# Design review: a minibinder against a bacterial DUF4258 protein

The binder covered a surface of a bacterial DUF4258 domain-containing protein where strands presented aromatic and aliphatic side chains, bordered by helical arginines and by loops near the C-terminus. All structures and effects described here came from computation, and none was measured in an experiment.

Target sequence: MYTINDFRVLNNPENIILTQHSRRRFAERNISIDDICSTINSGEIIEQYSDDHPFPSCLIMGMSNDRIIHICASIDDEMIYLITAYIPNPEKWESDWKTRRN

Starting binder, 83 residues: MLELLVKANNMPPFSQDEEQAKLMAKAALNKFLGIDEEDLVVEEFFEVDDKTGAVGSVVRDKNGNRYLVILDDEGSAKVYRIQ

The two are predicted to dock like this:
């Protein structure tokens, strides 16, 4: 189980790991590393995924440049691993951007 | 031919790469139907809709049952039984 402070203490670009696939995806979505960092600084964890992927992860909701951004990420060996990031689809999330629609 | 078994929205978001998507399809079958992931084989993988990031997997269990699992990148899932 993560707290948001677990991410904030590591929240520098040098501690954030992305794959090349993820870098291209984030560019397509117009989400920069600065947006990721701002989202972590302003954000809160809205879902926890404690199950047995390679390691647990969580969903962070935060804001950068007046946009709500969701980040799915994990921590391993004092590095933040970005699984994905997106601007949440209003058809899938309630107006609070942290409650999933049915 | 397809019977909808599950419509849910509580899967972890994931990247759309094929290997992650196959793992998430097995995780969905485990989460919603209780099937051990070690008993599942992904037979097919395909992209469904590039705009929503939806991908599909055809997965077979040890008894020969086949499922179509549709996942998007924000955690929405649909599970169908094939035949």
């Amino acid at each position: 189980m993560y707290t948001i402070n677990d991410f904030r203490v590591l929240n520098n670009p040098e501690n954030i790991i992305l794959t090349q696939h993820s870098r291209r995806r984030f560019a397509e979505r117009n989400i920069s590393i600065d947006d990721i960092c701002s989202t972590i600084n302003s954000g809160e964890i809205i879902e926890q995924y404690s199950d047995d992927h390679p390691f647990p992860s969580c969903l962070i909701m935060g804001m950068s440049n007046d946009r709500i951004i969701h980040i799915c990420a994990s921590i391993d060996d004092e590095m933040i691993y970005l699984i994905t990031a997106y601007i949440p689809n209003p058809e899938k999330w309630e107006s609070d951007w942290k409650t999933r629609r049915n | 031919m397809l019977e909808l078994l599950v419509k849910a929205n509580n899967m972890p978001p994931f990247s759309q790469d094929e290997e992650q998507a196959k793992l998430m399809a097995k995780a969905a079958l485990n989460k919603f139907l209780g099937i051990d992931e070690e008993d599942l084989v992904v037979e097919e993988f395909f992209e469904v809709d590039d705009k929503t990031g939806a991908v599909g997997s055809v997965v077979r269990d040890k008894n020969g049952n086949r499922y179509l699992v549709i996942l998007d990148d924000e955690g929405s899932a649909k599970v169908y039984r094939i035949q």

At the start, binder P12 and P13 rested on the target's strands. Binder N9 held target R100 and R101, while D72, D73 and E74 met target K92, R29 and the stretch from Y86 to W93. Each variant was built on, and compared with, the best design up to that point, called the incumbent. All substitutions were in the binder.

## 1. A27E and E74A

A27, in the binder's first helix, grazed target H53. E74, in a loop, lay against target Y86 and hydrogen-bonded to W93 and the N89 backbone, while its own backbone bonded to R100.

The variant was predicted to bind about as well, so the incumbent stayed. E27 made no lasting contact. A74 kept the Y86 and R100 contacts but lost the bonds to N89 and W93. The carboxylate therefore seemed dispensable, although new contacts from binder N9 to target K92 and from binder S15 to target I83 may have compensated.

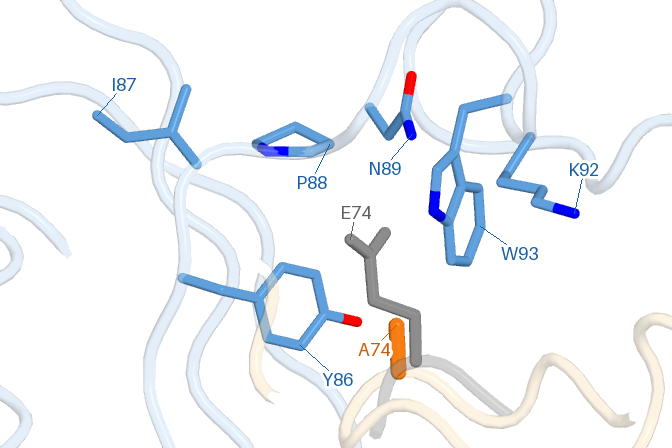
E74A is shown near target Y86, N89 and W93, with the old side chain gray, the new one orange and target residues blue. These views use one predicted model apiece and draw its polar contacts as dashes; the description keeps to bonds found in a majority of the models.

## 2. F14T and G75Y

Loop residue F14 lightly touched target I83 and T84, and strand residue G75 brushed target R100.

The predicted result was a severe impairment of binding, and the pair was discarded. The complex could not be modelled with confidence. A tyrosine may not have fitted in the space of a glycine, or the phenylalanine may have supported its loop, but the two effects could not be separated.

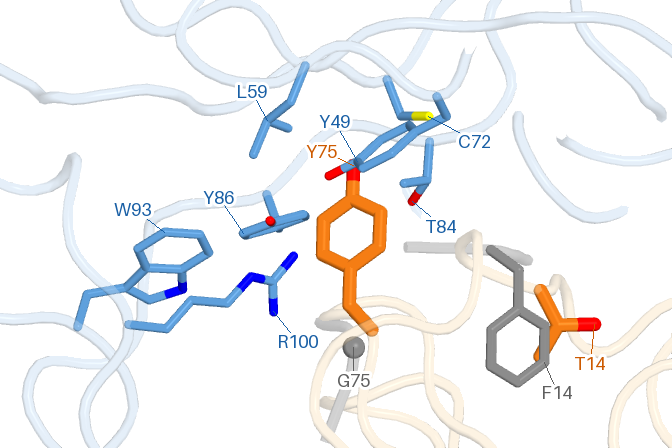
G75Y and F14T are shown with target residues including T84, Y86 and R100.

## 3. D17E and E74K

Loop residue D17 had only slight contact with target H21. E74 still engaged target Y86, N89, W93 and R100.

Following these substitutions, the complex was predicted to be far less stable, with no reliable binding geometry, and neither was kept. Since alanine had been tolerated at 74, a positive charge near target K92 and R100 was a likelier cause than loss of the acid. D17E could also have contributed.

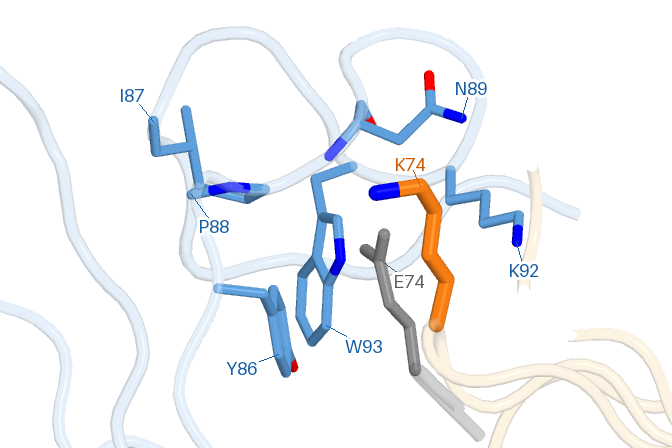
E74K, laid onto the earlier design's pose, is shown near target Y86, N89, K92 and W93.

## 4. Q16W and M24S

Loop residue Q16 skimmed target H21, R25 and R29. Helix residue M24 had no persistent contact with the target.

The computed effect was unfavorable for binding, and the incumbent remained. W16 lay against target R25, while S24 stayed out of contact. A bulky ring may have suited this polar patch poorly, or removing the methionine may have loosened the binder's own packing.

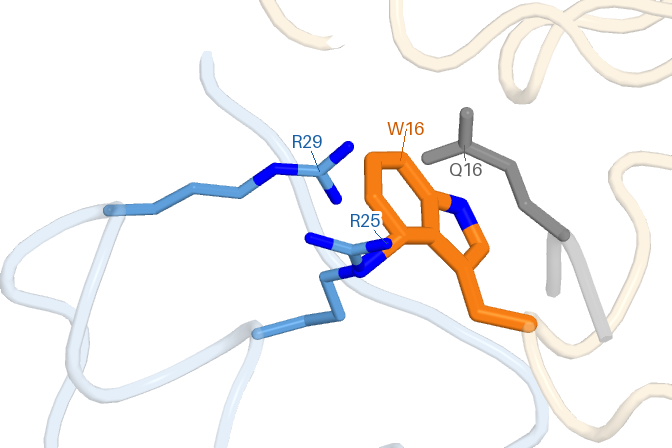
Q16W is shown beside target R25 and R29.

## 5. P12D and P13A

P12 rested on target Y49, and its loop neighbor P13 nestled among target Y49, L59, C72 and Y86.

This variant was predicted to bind much worse and was dropped. No dependable pose emerged. Proline both restrains the backbone and offers a nonpolar ring, so replacing the pair probably cost rigidity as well as hydrophobic contact.

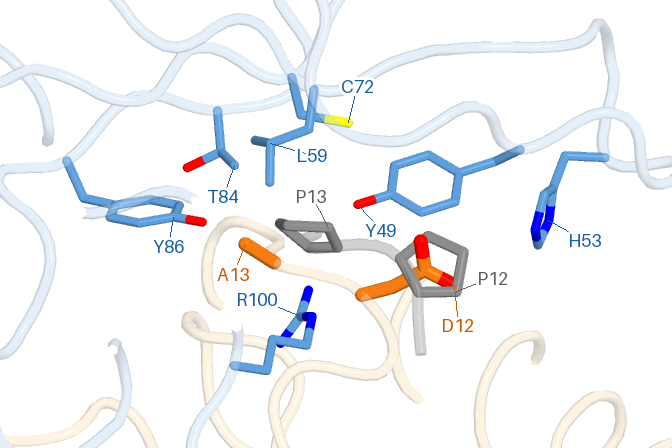
P13A and P12D, laid onto the earlier design's pose, are shown with target Y49, L59, C72 and Y86.

## 6. D73E and E74Q

Loop residue D73 formed a salt bridge with target R29. E74 sat on target Y86 and bonded to N89, W93 and R100.

The prediction was enhanced binding, and the variant became the incumbent. E73 kept the salt bridge, added a hydrogen bond to target T84 and packed against T84 and Y86. Q74 retained the glutamate's contacts and also touched target K92. The longer acid apparently reached more of the surface while the amide preserved the hydrogen bonding, though neither was tested alone.

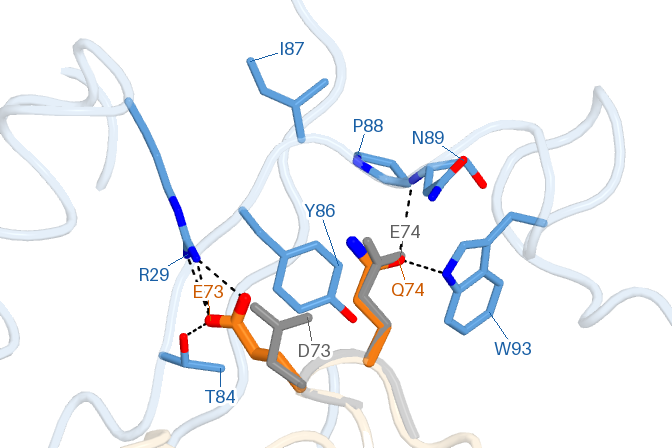
E74Q and D73E are shown with target R29, T84, Y86, N89 and W93.

## 7. Q20H and A21G

Both positions lay in the binder's first helix. Q20 was marginally in contact with target F55 and I83, and A21 had no regular partner.

With these substitutions the modelled complex was more stable, and both were carried forward. H20 only grazed target P54 and I83, and G21 made no lasting contact. The contacts did not explain the gain.

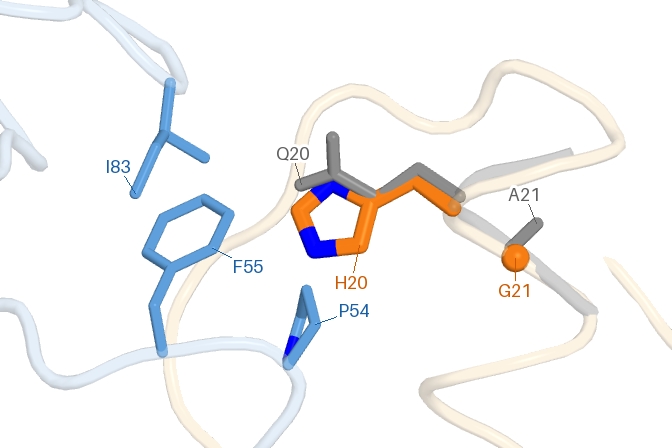
Q20H and A21G are shown near target P54, F55 and I83.

## 8. N9W, M11E, P13I and D17H

Among these loop residues, N9 bonded to target R100 and R101, and the M11 backbone bonded to R100. P13 occupied the patch of target Y49, L59, C72 and Y86, and D17 brushed target H21.

The predicted effect was strongly unfavorable, and the set was rejected. The binder found no credible placement. Disturbing the R100 contacts and the proline's packing together was a plausible cause, but no single substitution could be blamed.

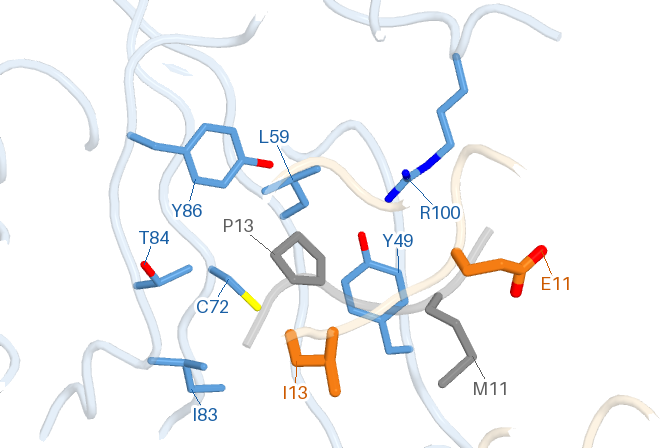
P13I and M11E, laid onto the earlier design's pose, are shown with target Y49, L59, C72, Y86 and R100.

## 9. Q16S and F32Y

Q16 lay at the edge of contact with target R25 and R29. Helix residue F32 had no steady partner on the target.

The variant was predicted to bind better and replaced the incumbent. S16 hydrogen-bonded to target H21 and R25, while Y32 remained out of contact. The binder's S15 backbone also bonded to target H21, and binder D50 gained a salt bridge and a backbone hydrogen bond with target R25. A small polar residue may have let the loop settle closer than glutamine or tryptophan allowed, though F32Y could have played a part.

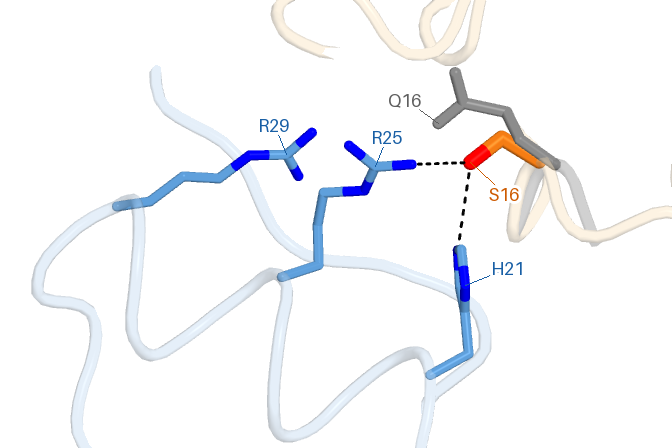
Q16S is shown with target H21, R25 and R29.

## 10. P12L and H20Q

In the incumbent, P12 packed against target Y49 and D52, and H20 now hydrogen-bonded to the backbone of target H53.

Binding was predicted to be impaired, so the pair was not adopted. L12 touched the same residues as the proline, but Q20 lost hold of the target. Binder P13 also lost target Y86, and the bonds from binder S15 to target H21 and binder E37 to target H53 disappeared. A looser loop or the missing histidine bond could have been responsible.

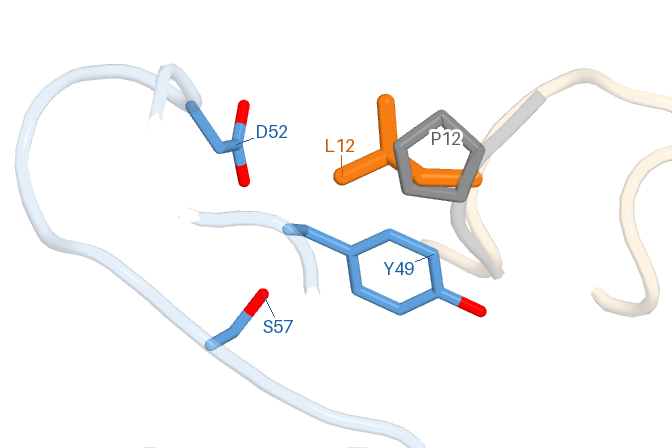
P12L is shown beside target Y49, D52 and S57.

## 11. P12K and P13I

P12 lay on target Y49 and D52, and P13 on target Y49, L59, C72 and Y86.

After this change the complex was predicted to be much less stable, and the incumbent stood. K12 added a salt bridge to target D52, while I13 kept its neighbors except Y86. The bonds from binder S15 to target H21, and from binder H20 and E37 to target H53, were lost. The prolines' shape apparently mattered more than an extra charge pair.

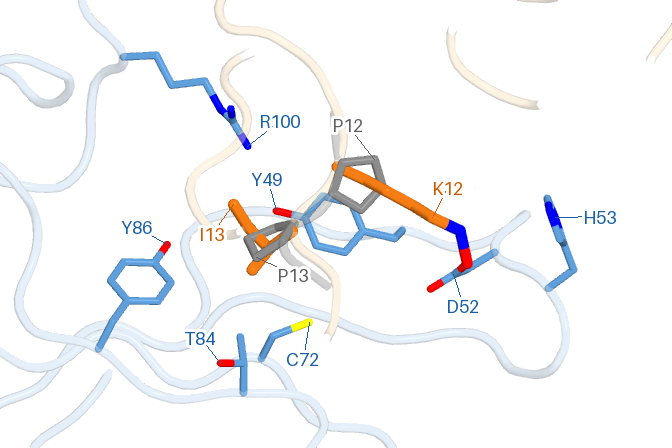
P13I and P12K are shown with target Y49, D52, C72 and Y86.

## 12. P12I, S15D, D17N and E73L

P12 touched target Y49 and D52. S15 packed on target I83 and bonded through its backbone to H21, which D17 also touched. E73 engaged target R29 and T84.

The computed effect on binding was highly unfavorable, and none was retained. I12 and N17 kept their predecessors' partners, and D15 bonded to target H21 and S22 but left I83. L73 touched target Y86, giving up R29 and T84. The bond from binder S16 to target H21 and the salt bridge from binder D50 to target R25 also vanished. Lost polar anchoring probably accounted for part of the decline.

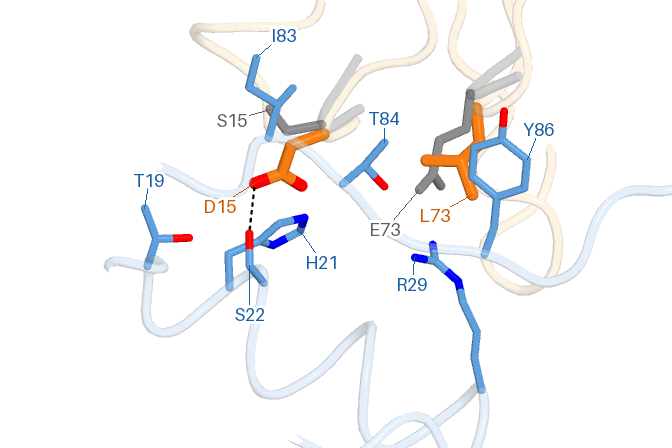
S15D and E73L are shown with target H21, S22, R29, T84 and Y86.

## 13. N10D, L33F, D72E and K78E

Loop residue N10 brushed target R100, and strand residue D72 packed and formed a salt bridge with target K92. Helix residue L33 and strand residue K78 had no lasting target contact.

The variant was predicted to bind better, and all four substitutions entered the incumbent. E72 kept the salt bridge, D10 still only grazed R100, and F33 and E78 stayed out of contact. Binder N9 gained a further bond to target R100, and binder Q74 reached target P88 and the I87 backbone. Added negative charge may have complemented this basic surface, but individual contributions were unresolved.

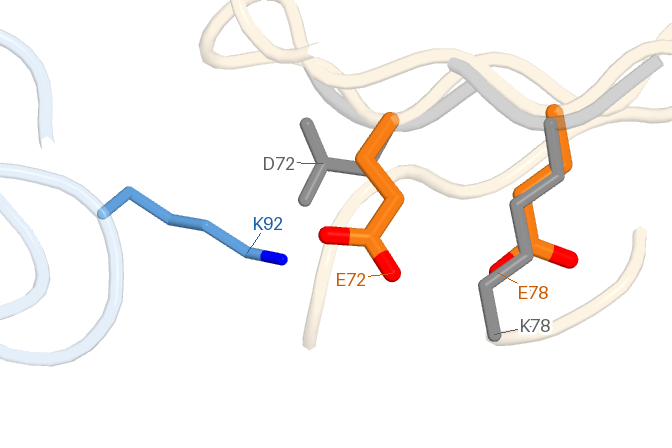
D72E and K78E are shown with target K92.

## 14. P13E and S15A

P13 sat among target Y49, L59, C72 and Y86, while S15 contacted target H21 and I83.

The modelling indicated weaker binding, and the pair was set aside. A15 preserved the serine's contacts. E13 kept the proline's neighbors and added a hydrogen bond to target Y86 and a salt bridge to R100. However, binder N9 lost bonds to target K92 and R100, and binder M11 lost its bond to R100. The glutamate may have competed for that arginine while sacrificing the proline's rigidity.

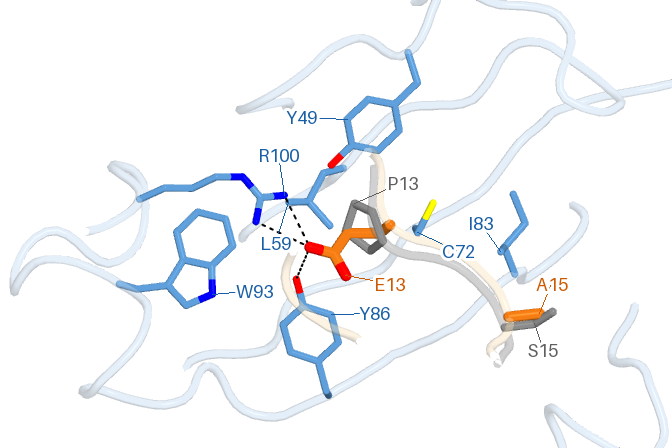
P13E and S15A are shown with target Y49, L59, I83, Y86 and R100.

## 15. S15E and L23I

S15 packed on target I83 and made a backbone bond to H21. Helix residue L23 just reached target P54.

Following these substitutions, the complex was predicted to be about equally stable, leaving the incumbent in place. E15 traded the serine's contacts for hydrogen bonds to target T19 and S22, and I23 lay against target H53. The exchange appeared roughly even, suggesting some latitude at both positions.

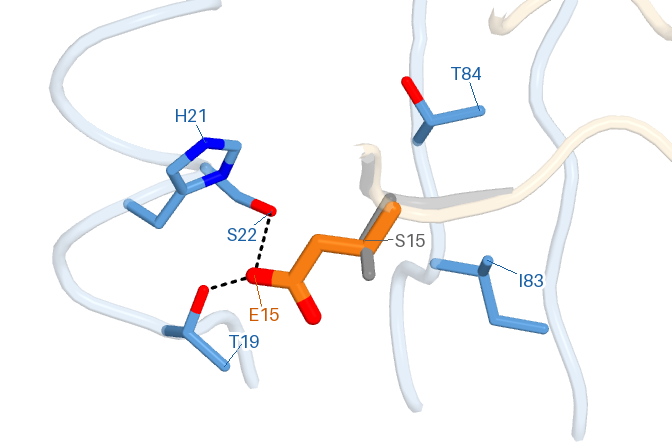
S15E is shown with target T19, H21, S22 and I83.

## 16. M11R, L23M, E37P and E73W

The M11 backbone bonded to target R100, and L23 grazed target P54. Loop residue E37 packed against and bonded to target H53, and E73 held target R29 and T84.

The predicted effect was unfavorable, and the variant was not kept. R11 added a salt bridge to target D52 and M23 packed on P54, but P37 scarcely reached H53 and W73 only brushed R25 and R29. As with leucine at 73, the lost polar contacts probably outweighed the gains, though other substitutions again clouded the reading.

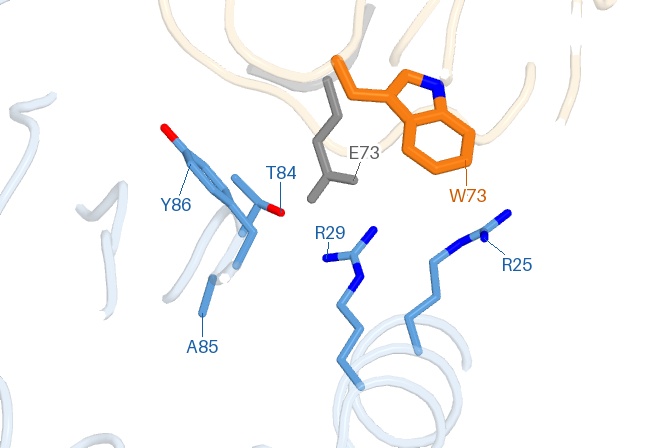
E73W is shown with target R25, R29, T84 and Y86.

## The resulting design

The best design was variant 13, which combined N10D, Q16S, Q20H, A21G, F32Y, L33F, D72E, D73E, E74Q and K78E. It was predicted to bind far better than the starting binder, and its interface was modelled with confidence.

Final sequence: MLELLVKANDMPPFSSDEEHGKLMAKAALNKYFGIDEEDLVVEEFFEVDDKTGAVGSVVRDKNGNRYLVILEEQGSAEVYRIQ

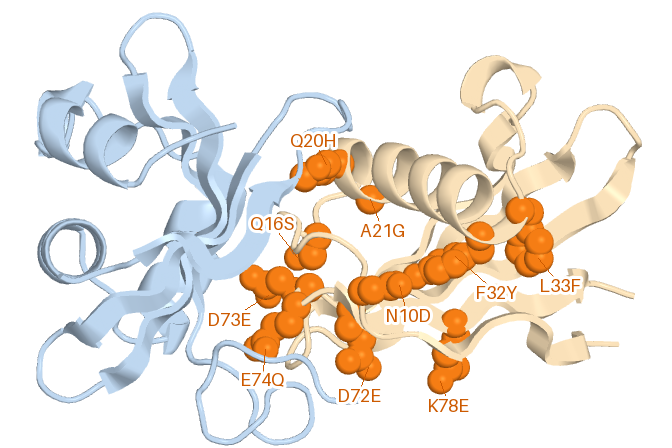
The whole final complex is shown with the target pale blue, the binder pale orange and side chains that differ from the start as orange spheres.

## What this target wants

The predictions favored prolines at binder positions 12 and 13, over the patch of target Y49, L59, C72 and Y86. Every variant that replaced either fared worse, although each carried other substitutions too.

Around that patch, they favored polar side chains of suitable reach. Binder N9 held target R100 and the K92 and R101 backbones. Binder E73 bridged target R29 and T84, and Q74 lay on target Y86 and P88 while bonding to W93 and the nearby backbone. The small S16 met target H21 and R25, and binder H20 and E37 bonded to target H53. Acids at binder 50 and 72 paired with target R24 and R25 and with K92, respectively.

With the caution that substitutions always came in groups, the predictions disfavored lysine at binder 74, large hydrophobic residues at 9, 16, 73 and 75, and replacement of D17. They also argued against adding a salt bridge to target D52 or R100 at the expense of the proline loop or existing hydrogen bonds.